The target is a segment of human Neuralized-like protein 4 (NEURL4): TLEFLENHGKNILLSNGNRTATRVASYNQGIVVINQPLVPQLLVQVRIDFLNRQWTSSLVLGVITCAPERLNFPASACALKRAAWLLRGRGVFHNGLKICEKFGPNLDTCPEGTILGLRLDSSGGLHLHVNGVDQGVAVPDVPQPCHALVDLYGQCEQVTIVNP

The starting design is a 96-residue minibinder: DELERKIEEIIYRAFELVDKGELEEALELIVEAIRLAVENKDEDLLVWAIYIIANIAQELGDPELLEKVLELAEEAYELTKDPDIKWLIEYLEKDL

Backbone model:
């Protein structure tokens, strides 16, 4: 069963059998990681439950290729120094470098109820899904094993893991 | 250590400034962070700082700066043999 790992950002409260993550303070310290590595045929989906529009930026979605159980998370996913491939706004980032200017929708404007998905294809390509629709390959060859990551940043205050 | 933490903070601050469109200020900070990482012999922070200056150069659209960043990355690769630096060199060379 997919759950968020107990190792998470300091401002996260897990509930609903560790399938719901809530950022209960501030705008950051909201990184959560899915408890199983991505494999072909596994679609990890989260629904945006609550947004606070006072912030300009919203959640960051992506993968990490280092072991997540004992990782010391920084305040924001964008401060992950190594081993991160992130979707943020409309951009794709690797280790802080923007490698794609526009991919998929702008995550900063996704409304409550949006279902965001990540999966690997058989070639190691990372796909984004939005409300069940495959947006294509965001990153063509992600090293494995990797784990899906959500940073409940800024606007995003709650997400829930949902089944496809 | 305290210096390592300071360097990390400078690098992240530079990344945040790119978000705000403050590219010249970001560049000033990241150049200082690189100098400190080299002096402190902190290879992990040097690799990260080089990724951030590459991002800044890309956002500025400055071909002279991109060339200098590539030279810096090549020097760092000779020192570290870090595969993340090799990846970056290959990425930058596609744009030149």
């Amino acid at each position: 069963t997919l759950e968020f790992l107990e190792n998470h950002g300091k401002n996260i409260l897990l509930s609903n059998g560790n399938r719901t993550a809530t950022r209960v303070a501030s705008y950051n310290q909201g990184i959560v990681v899915i408890n199983q590595p991505l494999v072909p045929q596994l679609l990890v989906q989260v629904r945006i439950d609550f947004l606070n529009r006072q912030w300009t930026s919203s959640l960051v979605l992506g993968v990490i290729t280092c072991a997540p159980e004992r990782l010391n998370f920084p305040a924001s996913a964008c401060a992950l120094k190594r081993a991160a491939w992130l979707l943020r706004g409309r951009g794709v980032f690797h280790n802080g470098l923007k490698i794609c200017e526009k991919f998929g929708p702008n995550l900063d404007t996704c409304p409550e109820g949006t279902i965001l998905g990540l999966r690997l294809d058989s070639s190691g390509g990372l796909h984004l899904h939005v409300n069940g629709v495959d947006q294509g390959v965001a990153v063509p060859d992600v090293p494995q094993p990797c784990h899906a990551l959500v940073d409940l940043y800024g606007q995003c205050e709650q997400v829930t893991i949902v089944n496809p | 250590d305290e210096l390592e933490r300071k360097i990390e903070e400078i690098i992240y601050r530079a990344f945040e400034l790119v978000d705000k469109g403050e590219l010249e200020e970001a560049l000033e900070l990241i150049v200082e962070a690189i100098r400190l990482a080299v002096e402190n012999k902190d290879e992990d922070l040097l690799v990260w700082a080089i990724y951030i200056i590459a991002n800044i150069a890309q956002e500025l659209g400055d071909p002279e700066l991109l060339e200098k960043v590539l030279e810096l990355a090549e020097e760092a690769y000779e020192l570290t043999k870090d595969p993340d630096i090799k990846w970056l060199i290959e990425y930058l060379e596609k744009d030149l």

The site runs from target Ser76 to Ile99, across a short helix, loops and strands. It combines positive side chains (Lys81, Arg82, Arg88, Lys98), nonpolar patches and accessible backbone, and the binder meets it mainly with helices 1, 3 and 5. All structures and effects on binding here are computed rather than measured.

Will the target be bound less tightly after Glu59Arg+Asp82Gln? Yes, far less tightly, by prediction. The binder loses salt bridges from Glu59 to target Lys98 and from both Asp82 and Asp84 to target Arg82. Added positive charge plausibly suits this basic site poorly, though neither mutation is tested alone. The starting design remains the running best.

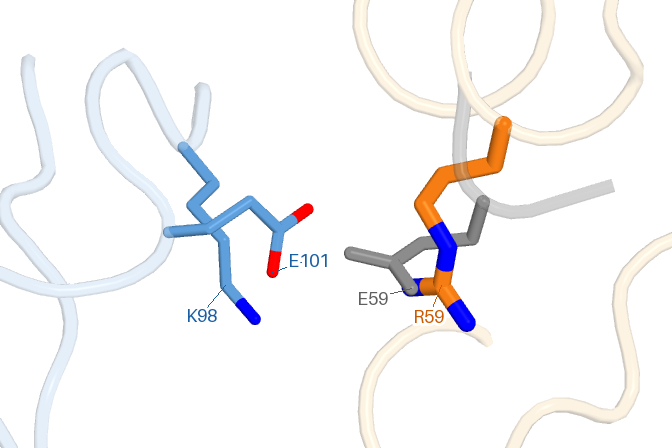
Glu59Arg is shown with target Lys98 and Glu101, the old side chain gray, the new one orange and target residues blue. Each close-up shows one of several predicted models, with close polar atoms joined by dashes; a bond that most other predictions lack is treated as absent in the text.

Is Leu3Lys+Leu96Lys likely to strengthen binding? No, it is predicted to be roughly neutral and is not kept. Neither position has a steady target contact before or after, although binder Tyr12 loses its hydrogen bond to target Ser76.

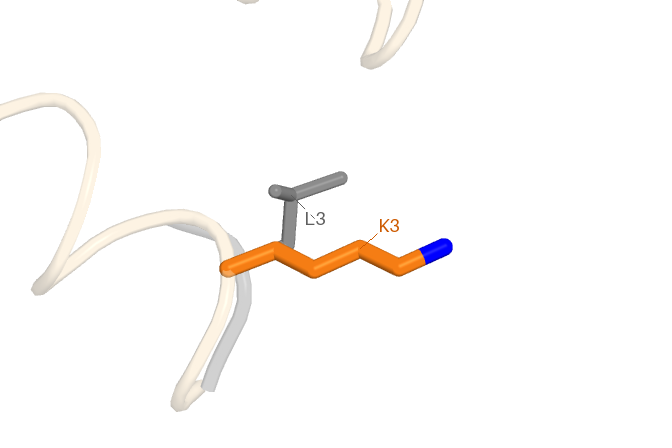
Leu3Lys is shown, with no target residue close enough to draw.

Is Leu3Lys alone an improvement over the running best? No, it is a large predicted step backward and is discarded. This helix 1 position stays off the interface, while binder Phe15 loses contact with target Gly96. The contacts do not explain so large a drop.

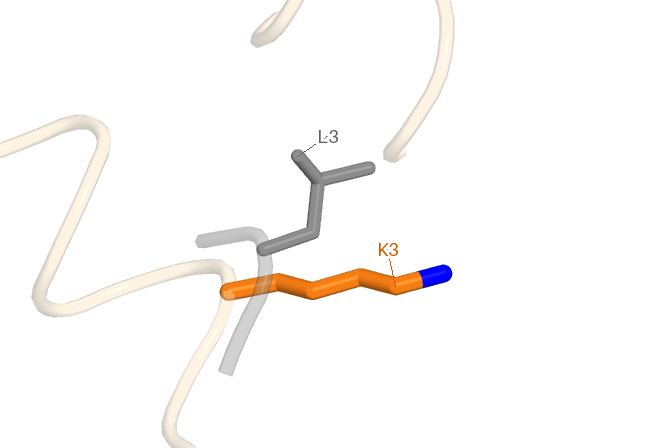
Leu3Lys appears without any nearby target residue.

With Glu8Gln, would the binder hold the target more firmly? Yes, slightly more firmly in the model, making this candidate the running best. The helix 1 salt bridge to target Lys81 dwindles to a glancing contact, and binder Tyr12 loses its hydrogen bond to target Ser76. These losses leave the small gain unexplained.

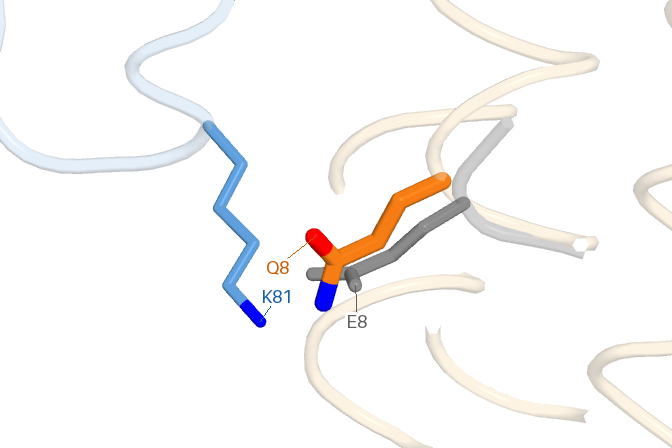
Glu8Gln is shown with target Lys81.

Will the target be bound less tightly after Phe15Asp+Val47Asp+Asp84Tyr? Yes, predicted binding is far weaker, and the candidate is dropped. Previously, binder Phe15 lay against target Cys78, Arg88, Phe93 and Gly96, while binder Val47 touched target Arg82 and binder Asp84 formed a salt bridge with it. Now the binder cannot be placed reliably. A charge replacing the packed ring may be costly, but any of the mutations could contribute.

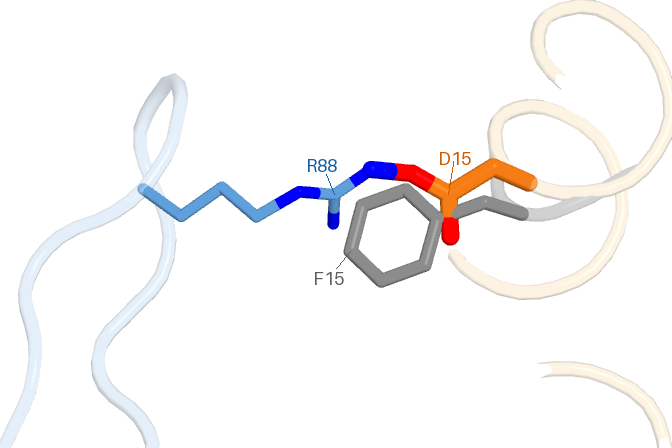
Phe15Asp is shown with target Arg88, the old binder overlaid on the new pose.

Is Leu3Lys+Gln8Glu+Asp84Glu+Leu96Lys likely to strengthen binding? Yes, it is predicted to, and it becomes the running best. Binder Glu8 regains its salt bridge to target Lys81. On helix 5, Glu84 gives up aspartate's salt bridge to target Arg82, instead resting against that residue and hydrogen bonding to target His94, Asn95 and the Ala83 backbone. Binder Tyr51 also gains a hydrogen bond to target His94.

Only Asp84Glu separates this candidate from the neutral Leu3Lys+Leu96Lys, so it earns the credit. Its extra methylene probably brings the carboxylate within reach of these partners.

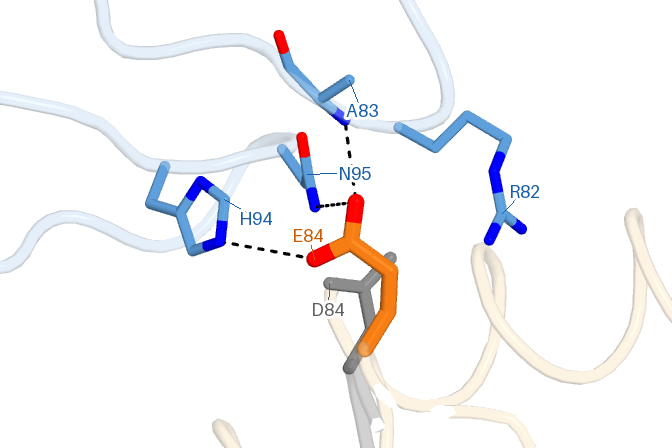
Asp84Glu is shown with target Arg82, Ala83, His94 and Asn95.

Is the Lys3Leu+Phe15Leu+Lys96Leu variant an improvement over the running best? No, it is computed to be far worse and is set aside. Leu15 keeps none of the ring's contacts, and binder Ile52 and Asn55 lose, respectively, packing and a hydrogen bond with target Gly96. Since exchanging positions 3 and 96 together was neutral earlier, the likeliest cause is that leucine cannot fill the space of the broad aromatic ring.

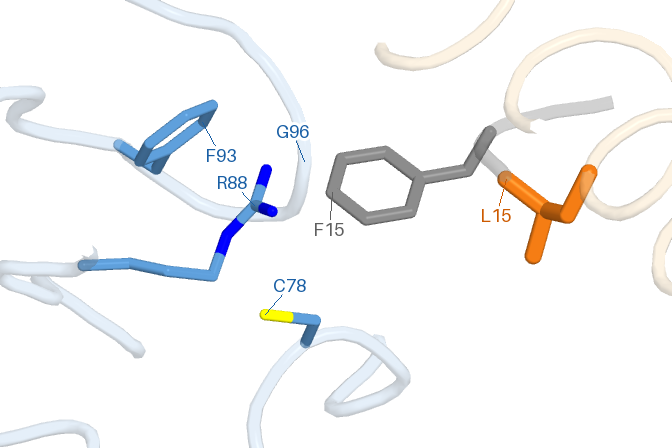
Phe15Leu is shown with target Cys78, Arg88, Phe93 and Gly96.

With Lys20Glu+Asn55Glu+Glu84Asn, would the binder hold on more firmly? No, its predicted grip is much weaker, so the running best stands. On helix 3, Glu55 keeps a hydrogen bond to the target's Lys98 backbone but loses the one to Gly96, perhaps because a carboxylate cannot donate as an amide does. Asn84 retains only target Asn95 as a partner, and binder position 20 makes no lasting contact. Either interface mutation could be responsible.

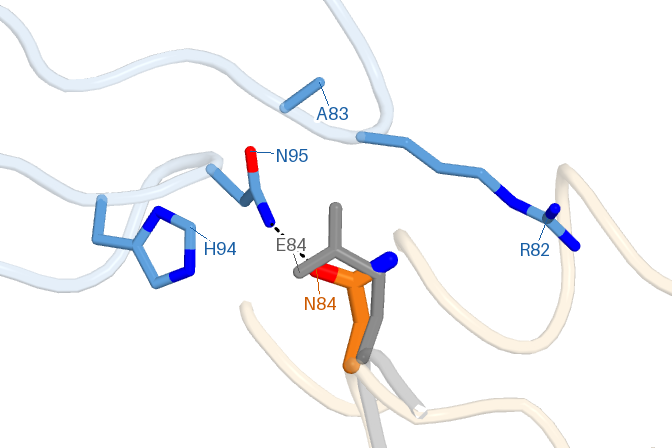
Glu84Asn is shown with target Arg82, Ala83, His94 and Asn95.

Will the target be bound less tightly after Val47Ile+Leu79Arg? No, about equally tightly in the model, and the pair is not kept. Neither position, on helices 3 and 4 respectively, steadily touches the target before or after. Elsewhere, binder Trp87 gains contact with target Leu97, while binder Phe15 loses contact with target Arg88.

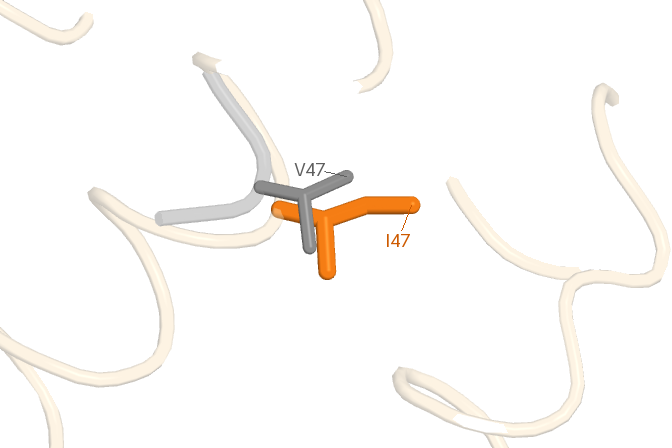
Val47Ile is shown, with no target residue near enough to include.

Is Leu79Arg+Lys94Gln likely to strengthen binding? No, the expected effect is about neutral, leaving the running best unchanged. Old and new side chains alike stay clear of steady target contact. Binder Asp44 loses its salt bridge to target Arg82, while binder Glu8 and Trp87 add packing against target Lys81 and Leu97, respectively.

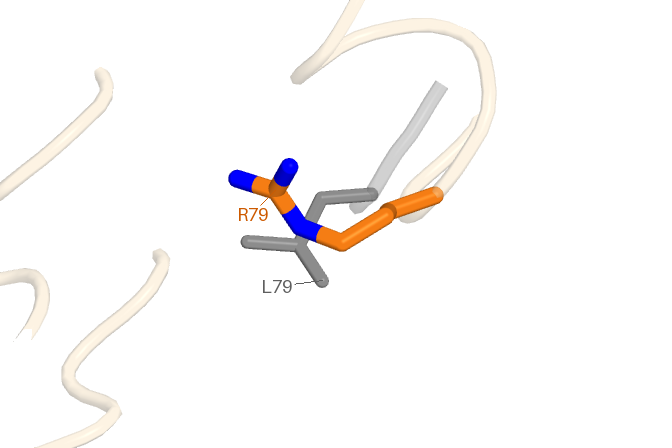
Leu79Arg appears with no target residue in drawing range.

Is the Asp44Glu+Val47Ile+Glu59Ala variant an improvement over the running best? Yes, a slight predicted improvement, and these helix 3 mutations are carried forward. Position 44 trades its salt bridge with target Arg82 for packing against target Lys81, and Ile47 has no steady partner. Ala59 loses the salt bridge to target Lys98 but also removes a negative charge near target Glu101, which may compensate.

No single mutation can be credited. Still, the bridge from position 59 looks dispensable, suggesting that Glu59Arg+Asp82Gln suffered more from adding arginine or removing Asp82.

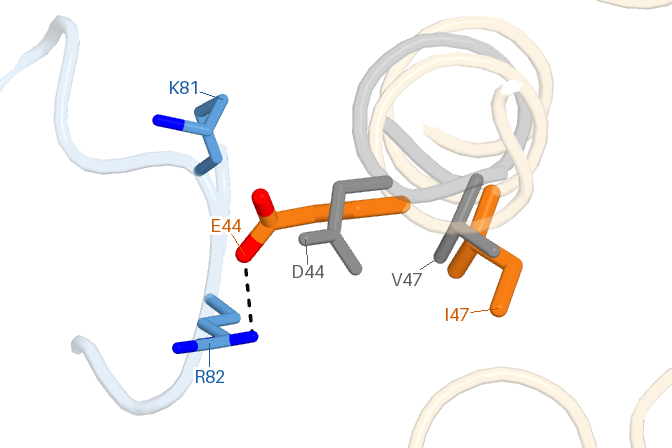
Asp44Glu and Val47Ile are shown with target Lys81 and Arg82.

With Trp48Lys, would the binder hold the target more firmly? No, far less firmly by prediction, and the mutation is rejected. Trp48, on helix 3, lies against target Ala79 and Lys81 and hydrogen bonds to the target's Asn95 backbone. With lysine, no trustworthy arrangement emerges. A flexible, positive chain presumably replaces the broad indole poorly, especially beside a target lysine.

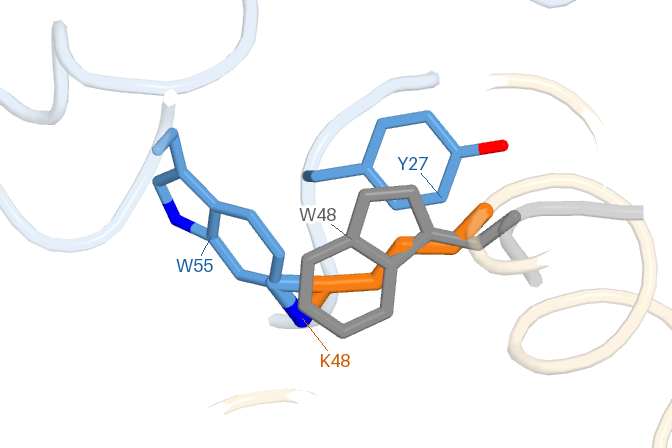
Trp48Lys is shown with target Tyr27 and Trp55, the old binder superimposed on the new pose.

Will the target be bound less tightly after Val18Ser+Lys20Glu+Leu79Arg? No, modelled binding is about the same, and the candidate is not adopted. These positions on helices 1 and 4 have no persistent target contacts in either form. Binder Asn55 loses its hydrogen bond to target Gly96, so that loss alone need not be costly.

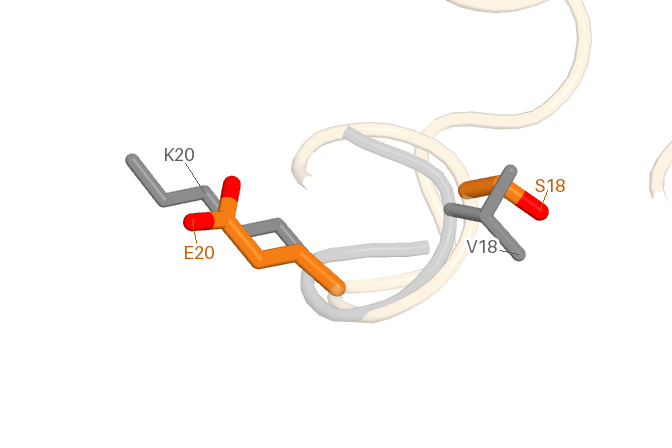
Val18Ser and Lys20Glu are shown without nearby target residues.

Is Tyr51His+Asn55Gly+Trp87Lys likely to strengthen binding? No, it is predicted to weaken it greatly and is not kept. Beforehand, binder Tyr51 covers target His94, Asn95 and Leu97, binder Asn55 bonds to the target backbone, and binder Trp87 meets target Trp85 and His94. Afterward, the binder's placement is too uncertain to read contacts. Lost aromatic surface and a helix-loosening glycine are plausible causes that cannot be separated here.

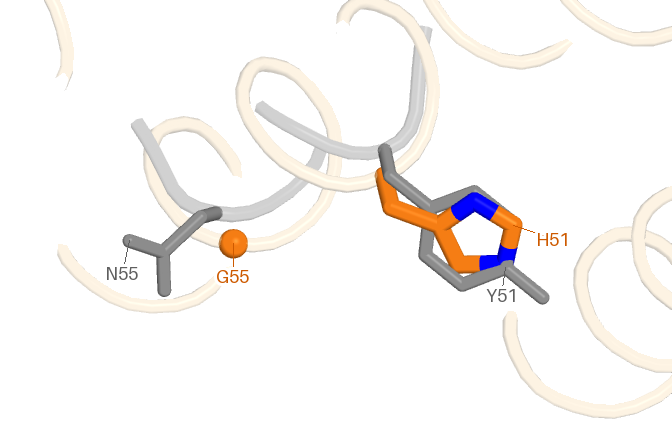
Tyr51His and Asn55Gly are shown with the old binder overlaid on the new pose and no target residue close enough to draw.

The best design overall carries Leu3Lys+Asp44Glu+Val47Ile+Glu59Ala+Asp84Glu+Leu96Lys, has a confidently modelled interface and is predicted to bind far better than the start: DEKERKIEEIIYRAFELVDKGELEEALELIVEAIRLAVENKDEELLIWAIYIIANIAQALGDPELLEKVLELAEEAYELTKDPEIKWLIEYLEKDK

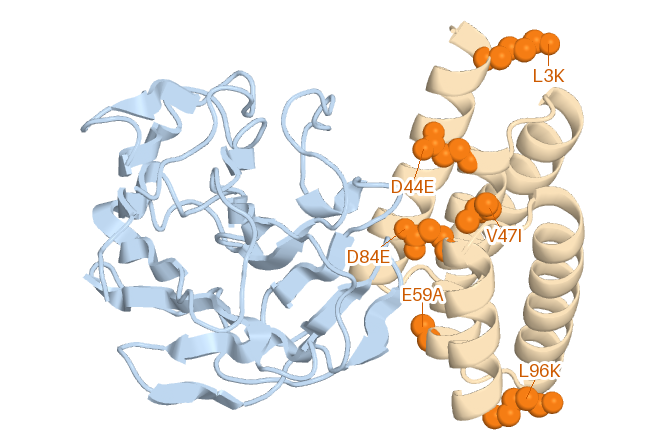
The final complex shows the target in pale blue and the binder in pale orange, with side chains that differ from the start as orange spheres.

Against this target, the predictions favor aromatic packing supported by well-placed polar groups. The clearest cases are binder Trp48 over target Ala79 and Lys81, and glutamate rather than aspartate at binder position 84, reaching target Ala83, His94 and Asn95. Combined mutations also support keeping the binder's Phe15, Tyr51 and Trp87 rings and its Asn55 amide. Binder Tyr12, Asp19, Leu45, Ile52, Gln58 and Tyr91 make further contacts but are untested.

Individual salt bridges appear negotiable, since slightly better candidates give them up at binder positions 8, 44 and 59. The predictions disfavor replacing interface rings with smaller or charged side chains, thinning the hydrogen bonds around binder positions 55 and 84 together, and placing positive charge beside the target's lysines.